Shaping a Nanobody for a Bacteroidales Thioesterase

A methionine sits in a helix near the C-terminus of this Bacteroidales thioesterase, its greasy side chain close to a charged lysine and glutamate. It belongs to the site addressed here by a nanobody, a single antibody domain. All structures and binding effects described were computed, and none was measured.

Target sequence: MKKIKNPWLHEPGYNCICCGPENPVGLHLEFWEDGEDVLTKWTPTQNYQGWIDTLHGGIQSMLLDEVAGWVVTRKLQTTGVTSSMEVKYLKPVSTRDKELVIRARLTRQMRNVAFIEGEIYNSNGEVCTKATLVYFCASKQKAEEMGFRGCELEEGAK

Starting nanobody: QVQLQESGGGLVQSGGSLRLSCAASRNDLSSYVDGWYRQAPGNQRELVASITSDGKEKYVDSVKGRFTISRDIAENTVYLQMNSLNPEDTAVYYCKGRGFDGLFGVFYWGKGTQVTVSS

Folding the sequences together gives this model.
Amino acid sequence: MKKIKNPWLHEPGYNCICCGPENPVGLHLEFWEDGEDVLTKWTPTQNYQGWIDTLHGGIQSMLLDEVAGWVVTRKLQTTGVTSSMEVKYLKPVSTRDKELVIRARLTRQMRNVAFIEGEIYNSNGEVCTKATLVYFCASKQKAEEMGFRGCELEEGAK
Amino acid sequence: QVQLQESGGGLVQSGGSLRLSCAASRNDLSSYVDGWYRQAPGNQRELVASITSDGKEKYVDSVKGRFTISRDIAENTVYLQMNSLNPEDTAVYYCKGRGFDGLFGVFYWGKGTQVTVSS
Repeated sequence: MKKIKNPWLHEPGYNCICCGPENPVGLHLEFWEDGEDVLTKWTPTQNYQGWIDTLHGGIQSMLLDEVAGWVVTRKLQTTGVTSSMEVKYLKPVSTRDKELVIRARLTRQMRNVAFIEGEIYNSNGEVCTKATLVYFCASKQKAEEMGFRGCELEEGAK
Repeated sequence: QVQLQESGGGLVQSGGSLRLSCAASRNDLSSYVDGWYRQAPGNQRELVASITSDGKEKYVDSVKGRFTISRDIAENTVYLQMNSLNPEDTAVYYCKGRGFDGLFGVFYWGKGTQVTVSS
């Protein structure tokens, strides 16, 4: 498992709610590559509940969308935008959980369209939430115009 | 498509002042100008100052206290007031903006304006 470098870290104005390290209300996510999977880990707090002690479904969707976007960035070496997302909520996710694992992977690619699936696992290893996503991917030239310079792994990361 | 036009460059003696401006050809919520960069011969283009959509300013250390970025939201125009100029500030100054090309957020660059500071 190798840590993925954030290519946007020093871009002025970058303040992503998921992965921006300086966003005061952000999740401050970091990402790893594990074979075909891209994953993040996150410990929720009570600030993100929907129902009492229950992680808001919108936050779950946001986590899955973010990891899927990183699949495009890392695996396809470009940027993209979410076209559509279908989320299935199978089990409640507790805001008192010690650590969630969110995983996603590319399942199919057709020219500029990426199909991605992902899951949220609780600390017991149970799948709580699943998503299927469709991304429109930028061409290499367009990604450069968006400021993208590539997405690398950190040396020696595990 | 957004086009950016810099103005205000030129030749100035050390200790002098210049005011750069950058106007965008389009003024809507999907586009705005947010920063100044400079490039001296033989160097890479580097950030000088930026201003976020909510007005937060950032400066490279070498210009802090001497340069001020500001924005006129109504005119979608960004300014760089440069005071106490020294020869090390000599460079081509570029403004940078943001906009959309279809669904993708893209950066736009001006053509640059030369600033030359004589000793």

Numbering runs sequentially along each chain, with no antibody scheme applied. The methionine, M146, lay with K142 and E145 beside target strand residues G80, V81, F136 and C137, and the binder's CDR3 loop covered this surface. A target loop carrying E11, P12 and G13 met CDR2, CDR3 and the framework. Each step modified the working design, meaning the best one found up to then.

Step 1. F104W/G105L changed the binder's CDR3, where F104 rested on target V81, F136, C137, A138, K142 and M146, and G105 grazed M146. Set against the start, the variant was a stronger predicted binder and became the working design. W104 gained G80 and gave up F136, while L105 still only grazed M146. The broader indole ring may have covered this largely nonpolar patch better, though leucine could also have helped by restricting the loop.

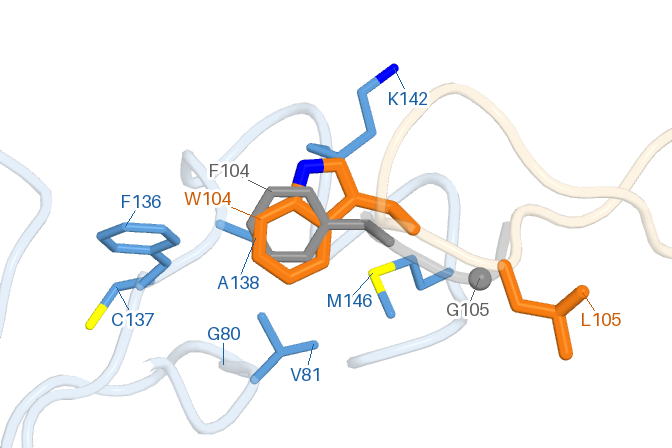
F104W/G105L beside target G80, V81, F136 and M146, with old side chains gray, new ones orange and target residues blue. In every panel, a dashed line is a polar contact in that particular model; only those that persist from model to model count as bonds in the text.

Step 2. W104L/F107S replaced the new tryptophan and binder F107, which lay against target E11, M146 and G147 and made a backbone hydrogen bond with E145. Relative to the working design, this made a far poorer predicted binder. No reliable pose emerged. Removing both aromatic rings probably cost too much buried surface.

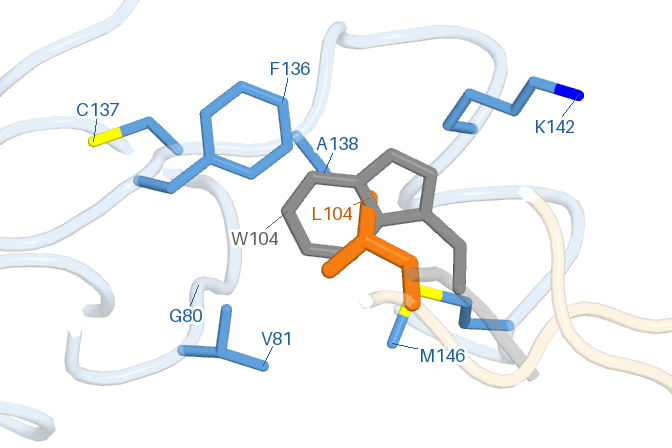
W104L near target V81, C137 and M146.

Step 3. T52I/L103A/W104D altered W104 on its patch, CDR2 residue T52, which brushed target G13, and L103, now only lightly touching V81 and F136. Introduced together, they were a large setback for predicted binding, and the complex could not be modelled with confidence. Aspartate was a plausible culprit, since burying a charge against nonpolar groups is costly.

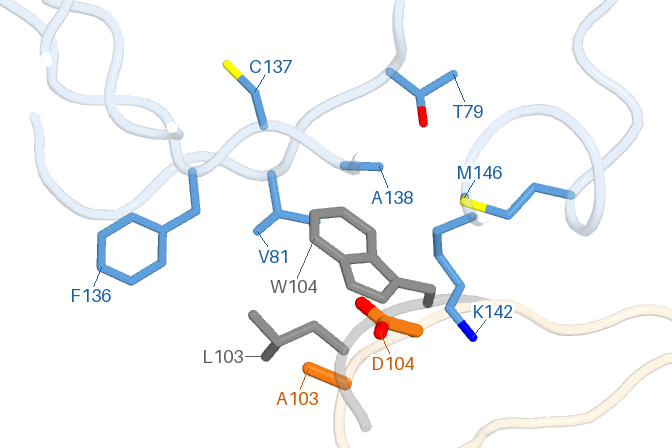
W104D and L103A laid onto the earlier design's pose, near target V81, F136 and M146.

Step 4. In S50G/R98N/L105G, binder S50 had rested on target P12, and L105 had skimmed M146. R98 had formed a salt bridge with E11 and a hydrogen bond to the P12 backbone. The outcome for predicted binding was a decline. G50 hardly reached P12, N98 held no lasting contact, and G105 still skimmed M146. A looser hold on the target loop may have been responsible, as may the flexibility of the glycines.

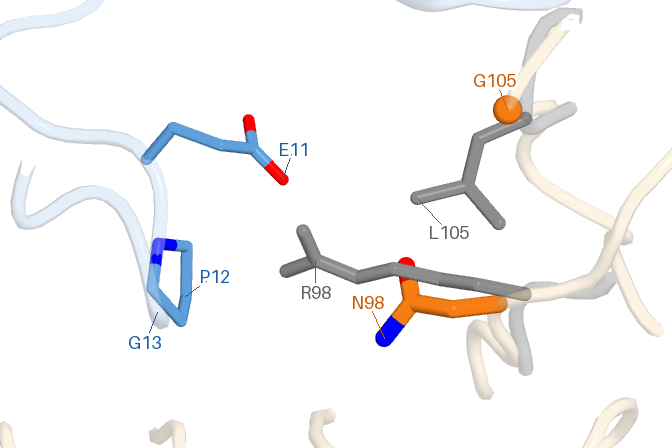
R98N and L105G, with target E11, P12 and G13.

Step 5. D101K/L105F changed binder D101, which formed a salt bridge with target K142 while lying near the like-charged E145, and L105 at the edge of M146. Against the working design, the variant was a much weaker predicted binder, with no trustworthy pose. Lysine might have suited E145, but it would have turned the attraction to K142 into repulsion. The added bulk at 105 may also have mattered.

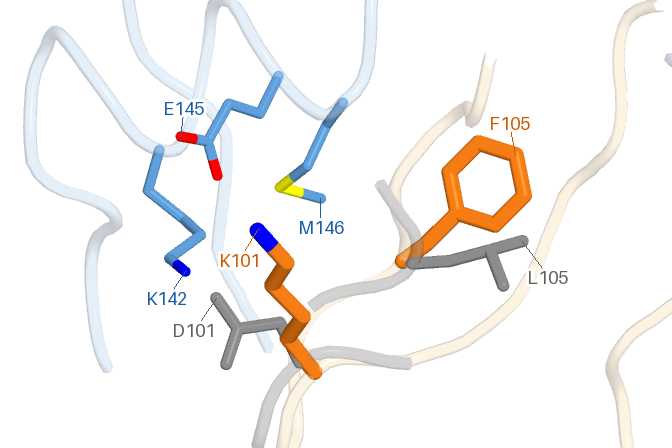
D101K/L105F near target K142, E145 and M146.

Step 6. R98L/V106L removed the binder's arginine link to target E11 and P12 and enlarged V106, which leaned on E145. Relative to the working design, the pair was predicted to bind far more poorly, and its placement was uncertain. Leucine could not have reproduced the arginine's polar bonds, although its effect was inseparable from that of the substitution at 106.

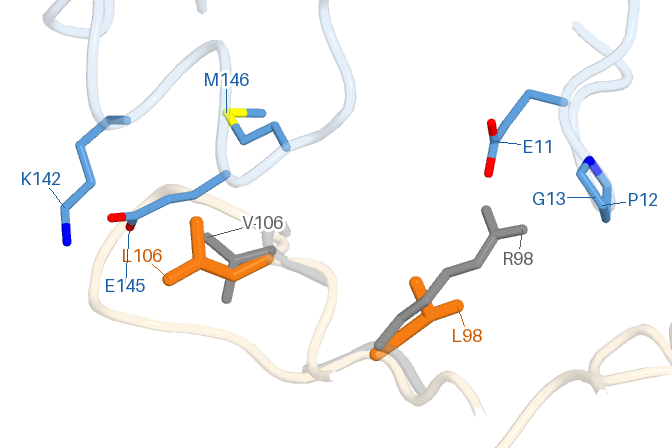
V106L and R98L, with target E11, P12, K142 and E145.

Step 7. S50R/L103P/L105I replaced the binder's serine against target P12 and the leucines that brushed V81, F136 and M146. These substitutions were a severe setback for modelled binding, leaving no dependable pose. Arginine may have crowded P12, while proline and the β-branched isoleucine could have distorted CDR3.

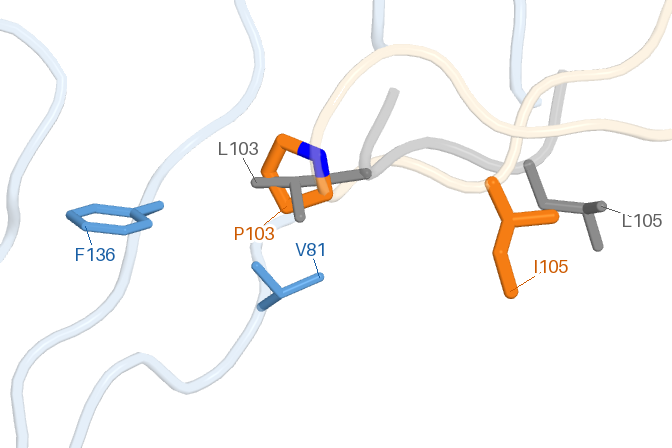
L103P and L105I, with target V81 and F136.

Step 8. D101E/W104V lengthened the binder's acidic partner for target K142 and shrank the residue spanning V81 to M146. Predicted binding declined steeply, and no convincing complex formed. Glutamate kept the charge, so suspicion fell mainly on valine's small size, though a longer acid might also have been badly positioned.

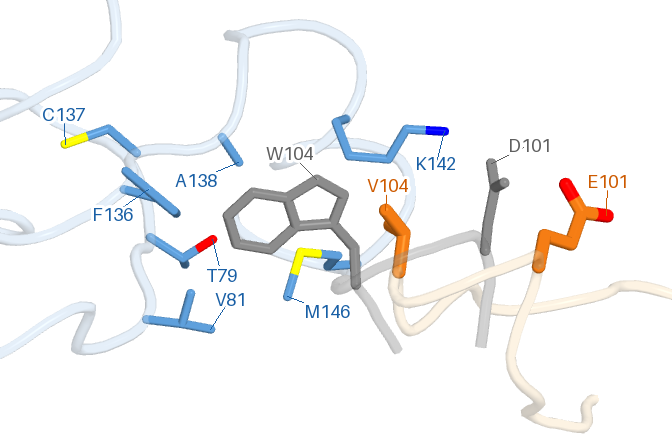
W104V and D101E laid onto the earlier design's pose, near target V81, K142 and M146.

Step 9. S50M/R98N/W104I changed the binder's contacts with target P12 and E11 along with the tryptophan on the nonpolar patch. Set against the working design, this was a far weaker predicted binder whose position remained unresolved. R98N had appeared in the milder loss of step 4, so methionine or the missing ring probably added to the damage.

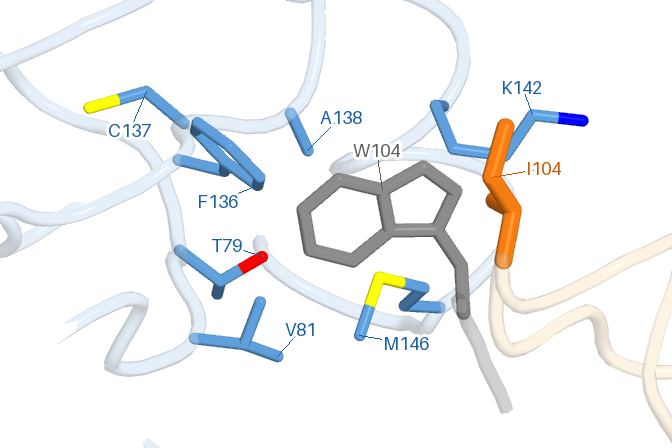
W104I laid onto the earlier design's pose, near target V81, F136 and M146.

Step 10. D101W/W104M put tryptophan in place of the binder's salt bridge to target K142, and methionine in place of the ring over V81 and M146. This made a much poorer predicted binder than the working design, without a credible pose. A flexible methionine probably could not replace a broad, flat ring, and the charge pair was gone as well.

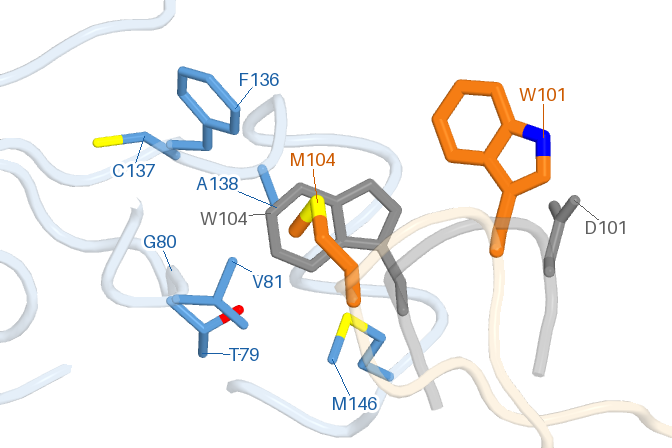
W104M and D101W, with target V81, F136 and M146.

Step 11. Y32E/T52L/K58I involved CDR1 and CDR2, where Y32 and K58 had no persistent target contact and T52 just reached target G13. Together they were an improvement for predicted binding and were carried forward. L52 settled against P12 and G13, I58 lightly touched P12, and E32 made no stable contact. Extra nonpolar surface around the proline ring was the likeliest explanation, though no substitution was tested alone.

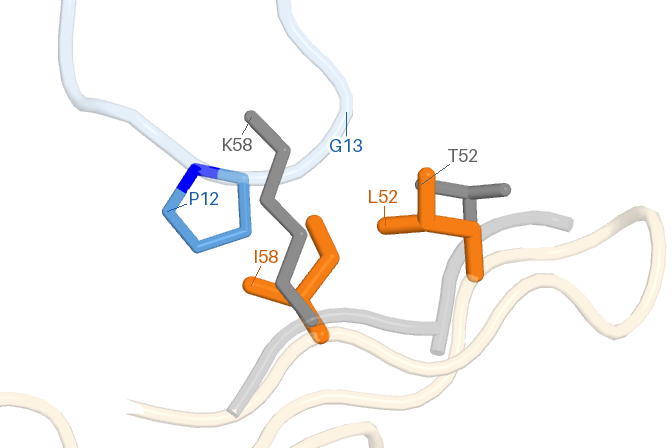
T52L and K58I beside target P12 and G13.

Step 12. S31V/R98K/L103I changed binder S31, which had no regular contact, and L103, which grazed target V81 and F136. R98 by now only brushed P12, without its earlier salt bridge. The predicted outcome was an improvement, and this became the working design. Neither V31 nor K98 engaged the target consistently, and I103 grazed only V81. These contacts did not explain the gain.

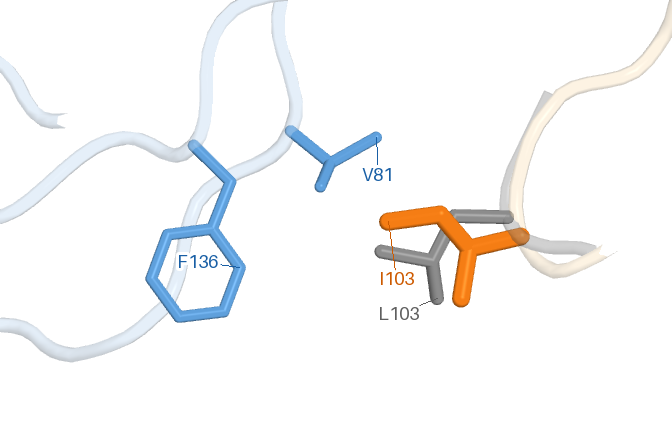
L103I near target V81 and F136.

Step 13. L29S/E57K altered a CDR1 and a CDR2 residue, neither in steady contact with the target. The variant was an essentially equivalent predicted binder, so the working design stayed. The new residues also made no lasting contact, which probably explained why even a charge reversal mattered little.

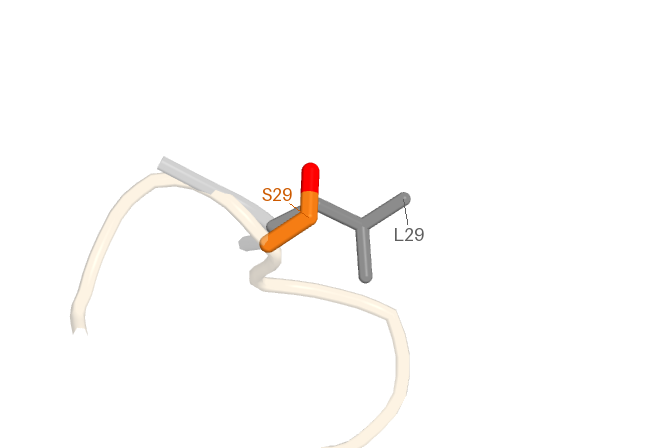
L29S, with no target residue close enough to be drawn.

Step 14. S50F/L105V/V106L replaced binder residues that respectively rested on target P12, skimmed M146 and leaned on E145. Relative to the working design, they made a poorer predicted binder. F50 still met P12, V105 skimmed M146, L106 added K142, and binder I103 and W104 gained F136. However, L52 lost G13, I58 lost its packing on P12, and D101 moved away from E145. The larger side chains may have shifted the binder at the expense of CDR2's fit.

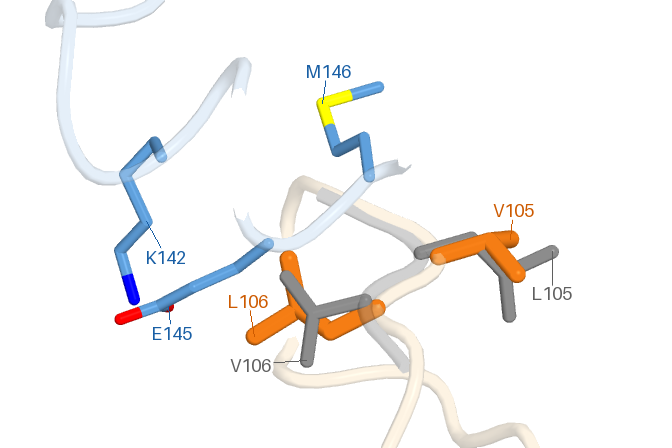
V106L and L105V near target K142, E145 and M146.

Step 15. L52S/D101P/F107N removed the binder's leucine on target P12 and G13, its acid facing K142, and its ring against E11, M146 and G147. The combination was a major setback for computed binding, and no pose could be trusted. With packing and charge pairing stripped together, no single cause could be identified.

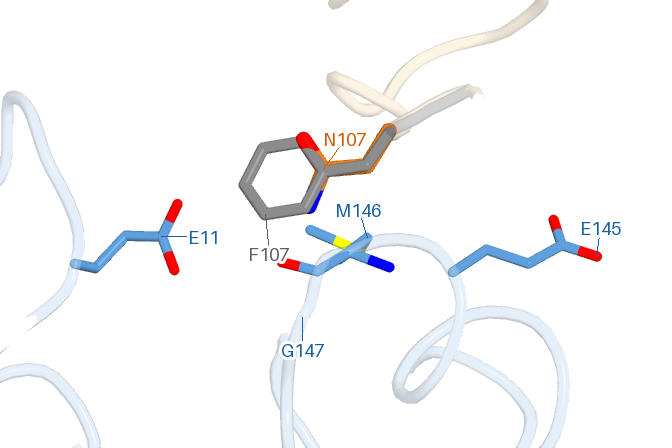
F107N laid onto the earlier design's pose, near target E11, M146 and G147.

Step 16. D101N/F107L exchanged the binder's partner for target K142 and its ring between E11 and M146 for chemically related residues. The outcome was a decline in predicted binding. N101 only brushed K142. L107 kept M146 and the backbone hydrogen bond with E145 but lost E11 and G147. Similar shape or greasiness apparently could not stand in for the charge and the ring's reach.

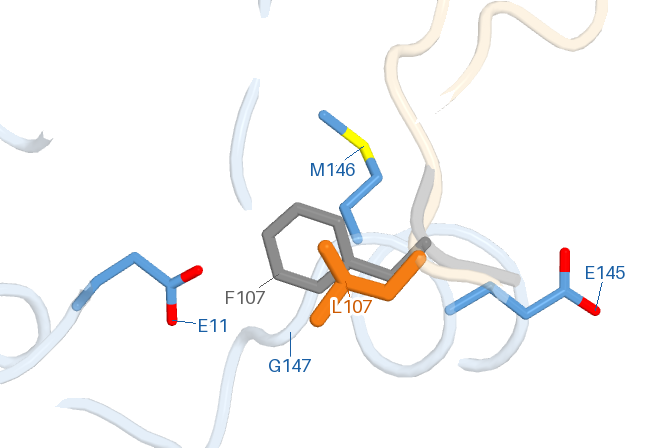
F107L beside target E11, E145, M146 and G147.

Step 17. S50R/L52F/L105Q enlarged the binder's CDR2 residues lying on target P12 and made the residue grazing M146 polar. Against the working design, it was a far weaker predicted binder, with no well-defined placement. As in step 7, arginine at 50 may have fitted badly beside the proline, but the other substitutions could have contributed.

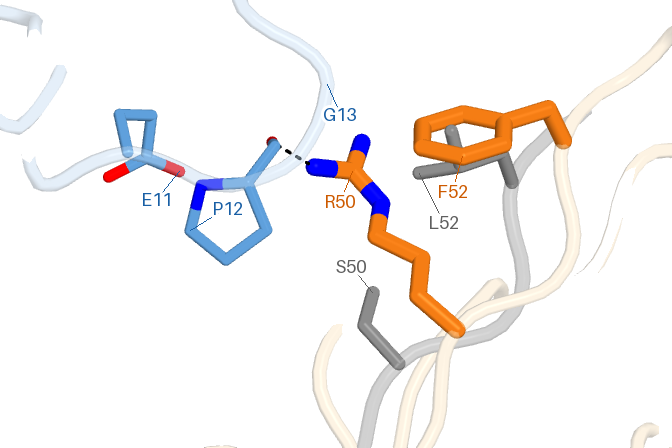
L52F and S50R near target E11, P12 and G13.

Step 18. D101W/F107R replaced the binder's salt bridge to target K142 and its ring on E11, M146 and G147. The pair made a much poorer predicted binder than the working design, and the pose was unreliable. Any attraction between arginine and the nearby glutamates apparently did not offset losing both the ring and the aspartate.

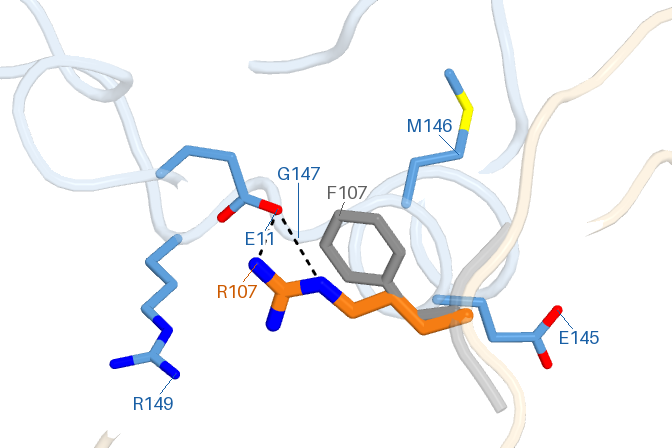
F107R with target E11, E145, M146, G147 and R149.

The design from step 12 was the best overall, carrying S31V/Y32E/T52L/K58I/R98K/L103I/F104W/G105L. It was predicted to bind far better than the start, with moderate confidence in the modelled interface.

Final nanobody: QVQLQESGGGLVQSGGSLRLSCAASRNDLSVEVDGWYRQAPGNQRELVASILSDGKEIYVDSVKGRFTISRDIAENTVYLQMNSLNPEDTAVYYCKGKGFDGIWLVFYWGKGTQVTVSS

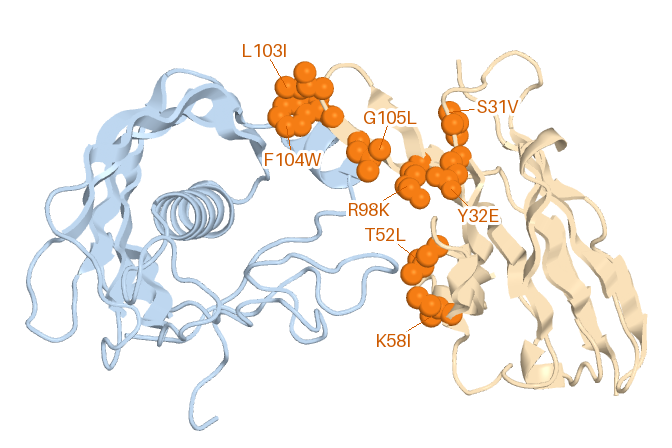
The final complex, with the target pale blue, the binder pale orange and side chains that differ from the start as orange spheres.

Because substitutions always came in groups, the preferences at single positions remained inferences. The predictions favored large aromatic side chains in CDR3, with W104 over target G80, V81, C137, A138, K142 and M146, and F107 against E11, M146 and G147, its backbone bonded to E145. They favored aspartate at binder 101 to pair with K142, and a compact V106 on E145. Binder K96 paired with target E11 but was never varied, while the R98 salt bridge was absent from the best design. Around target P12, they favored a small S50 accompanied by aliphatic L52, I58 and the unvaried framework L47. The choices to avoid, as modelled, were non-aromatic residues at 104 or 107, loss of the aspartate at 101, and bulky side chains at 50.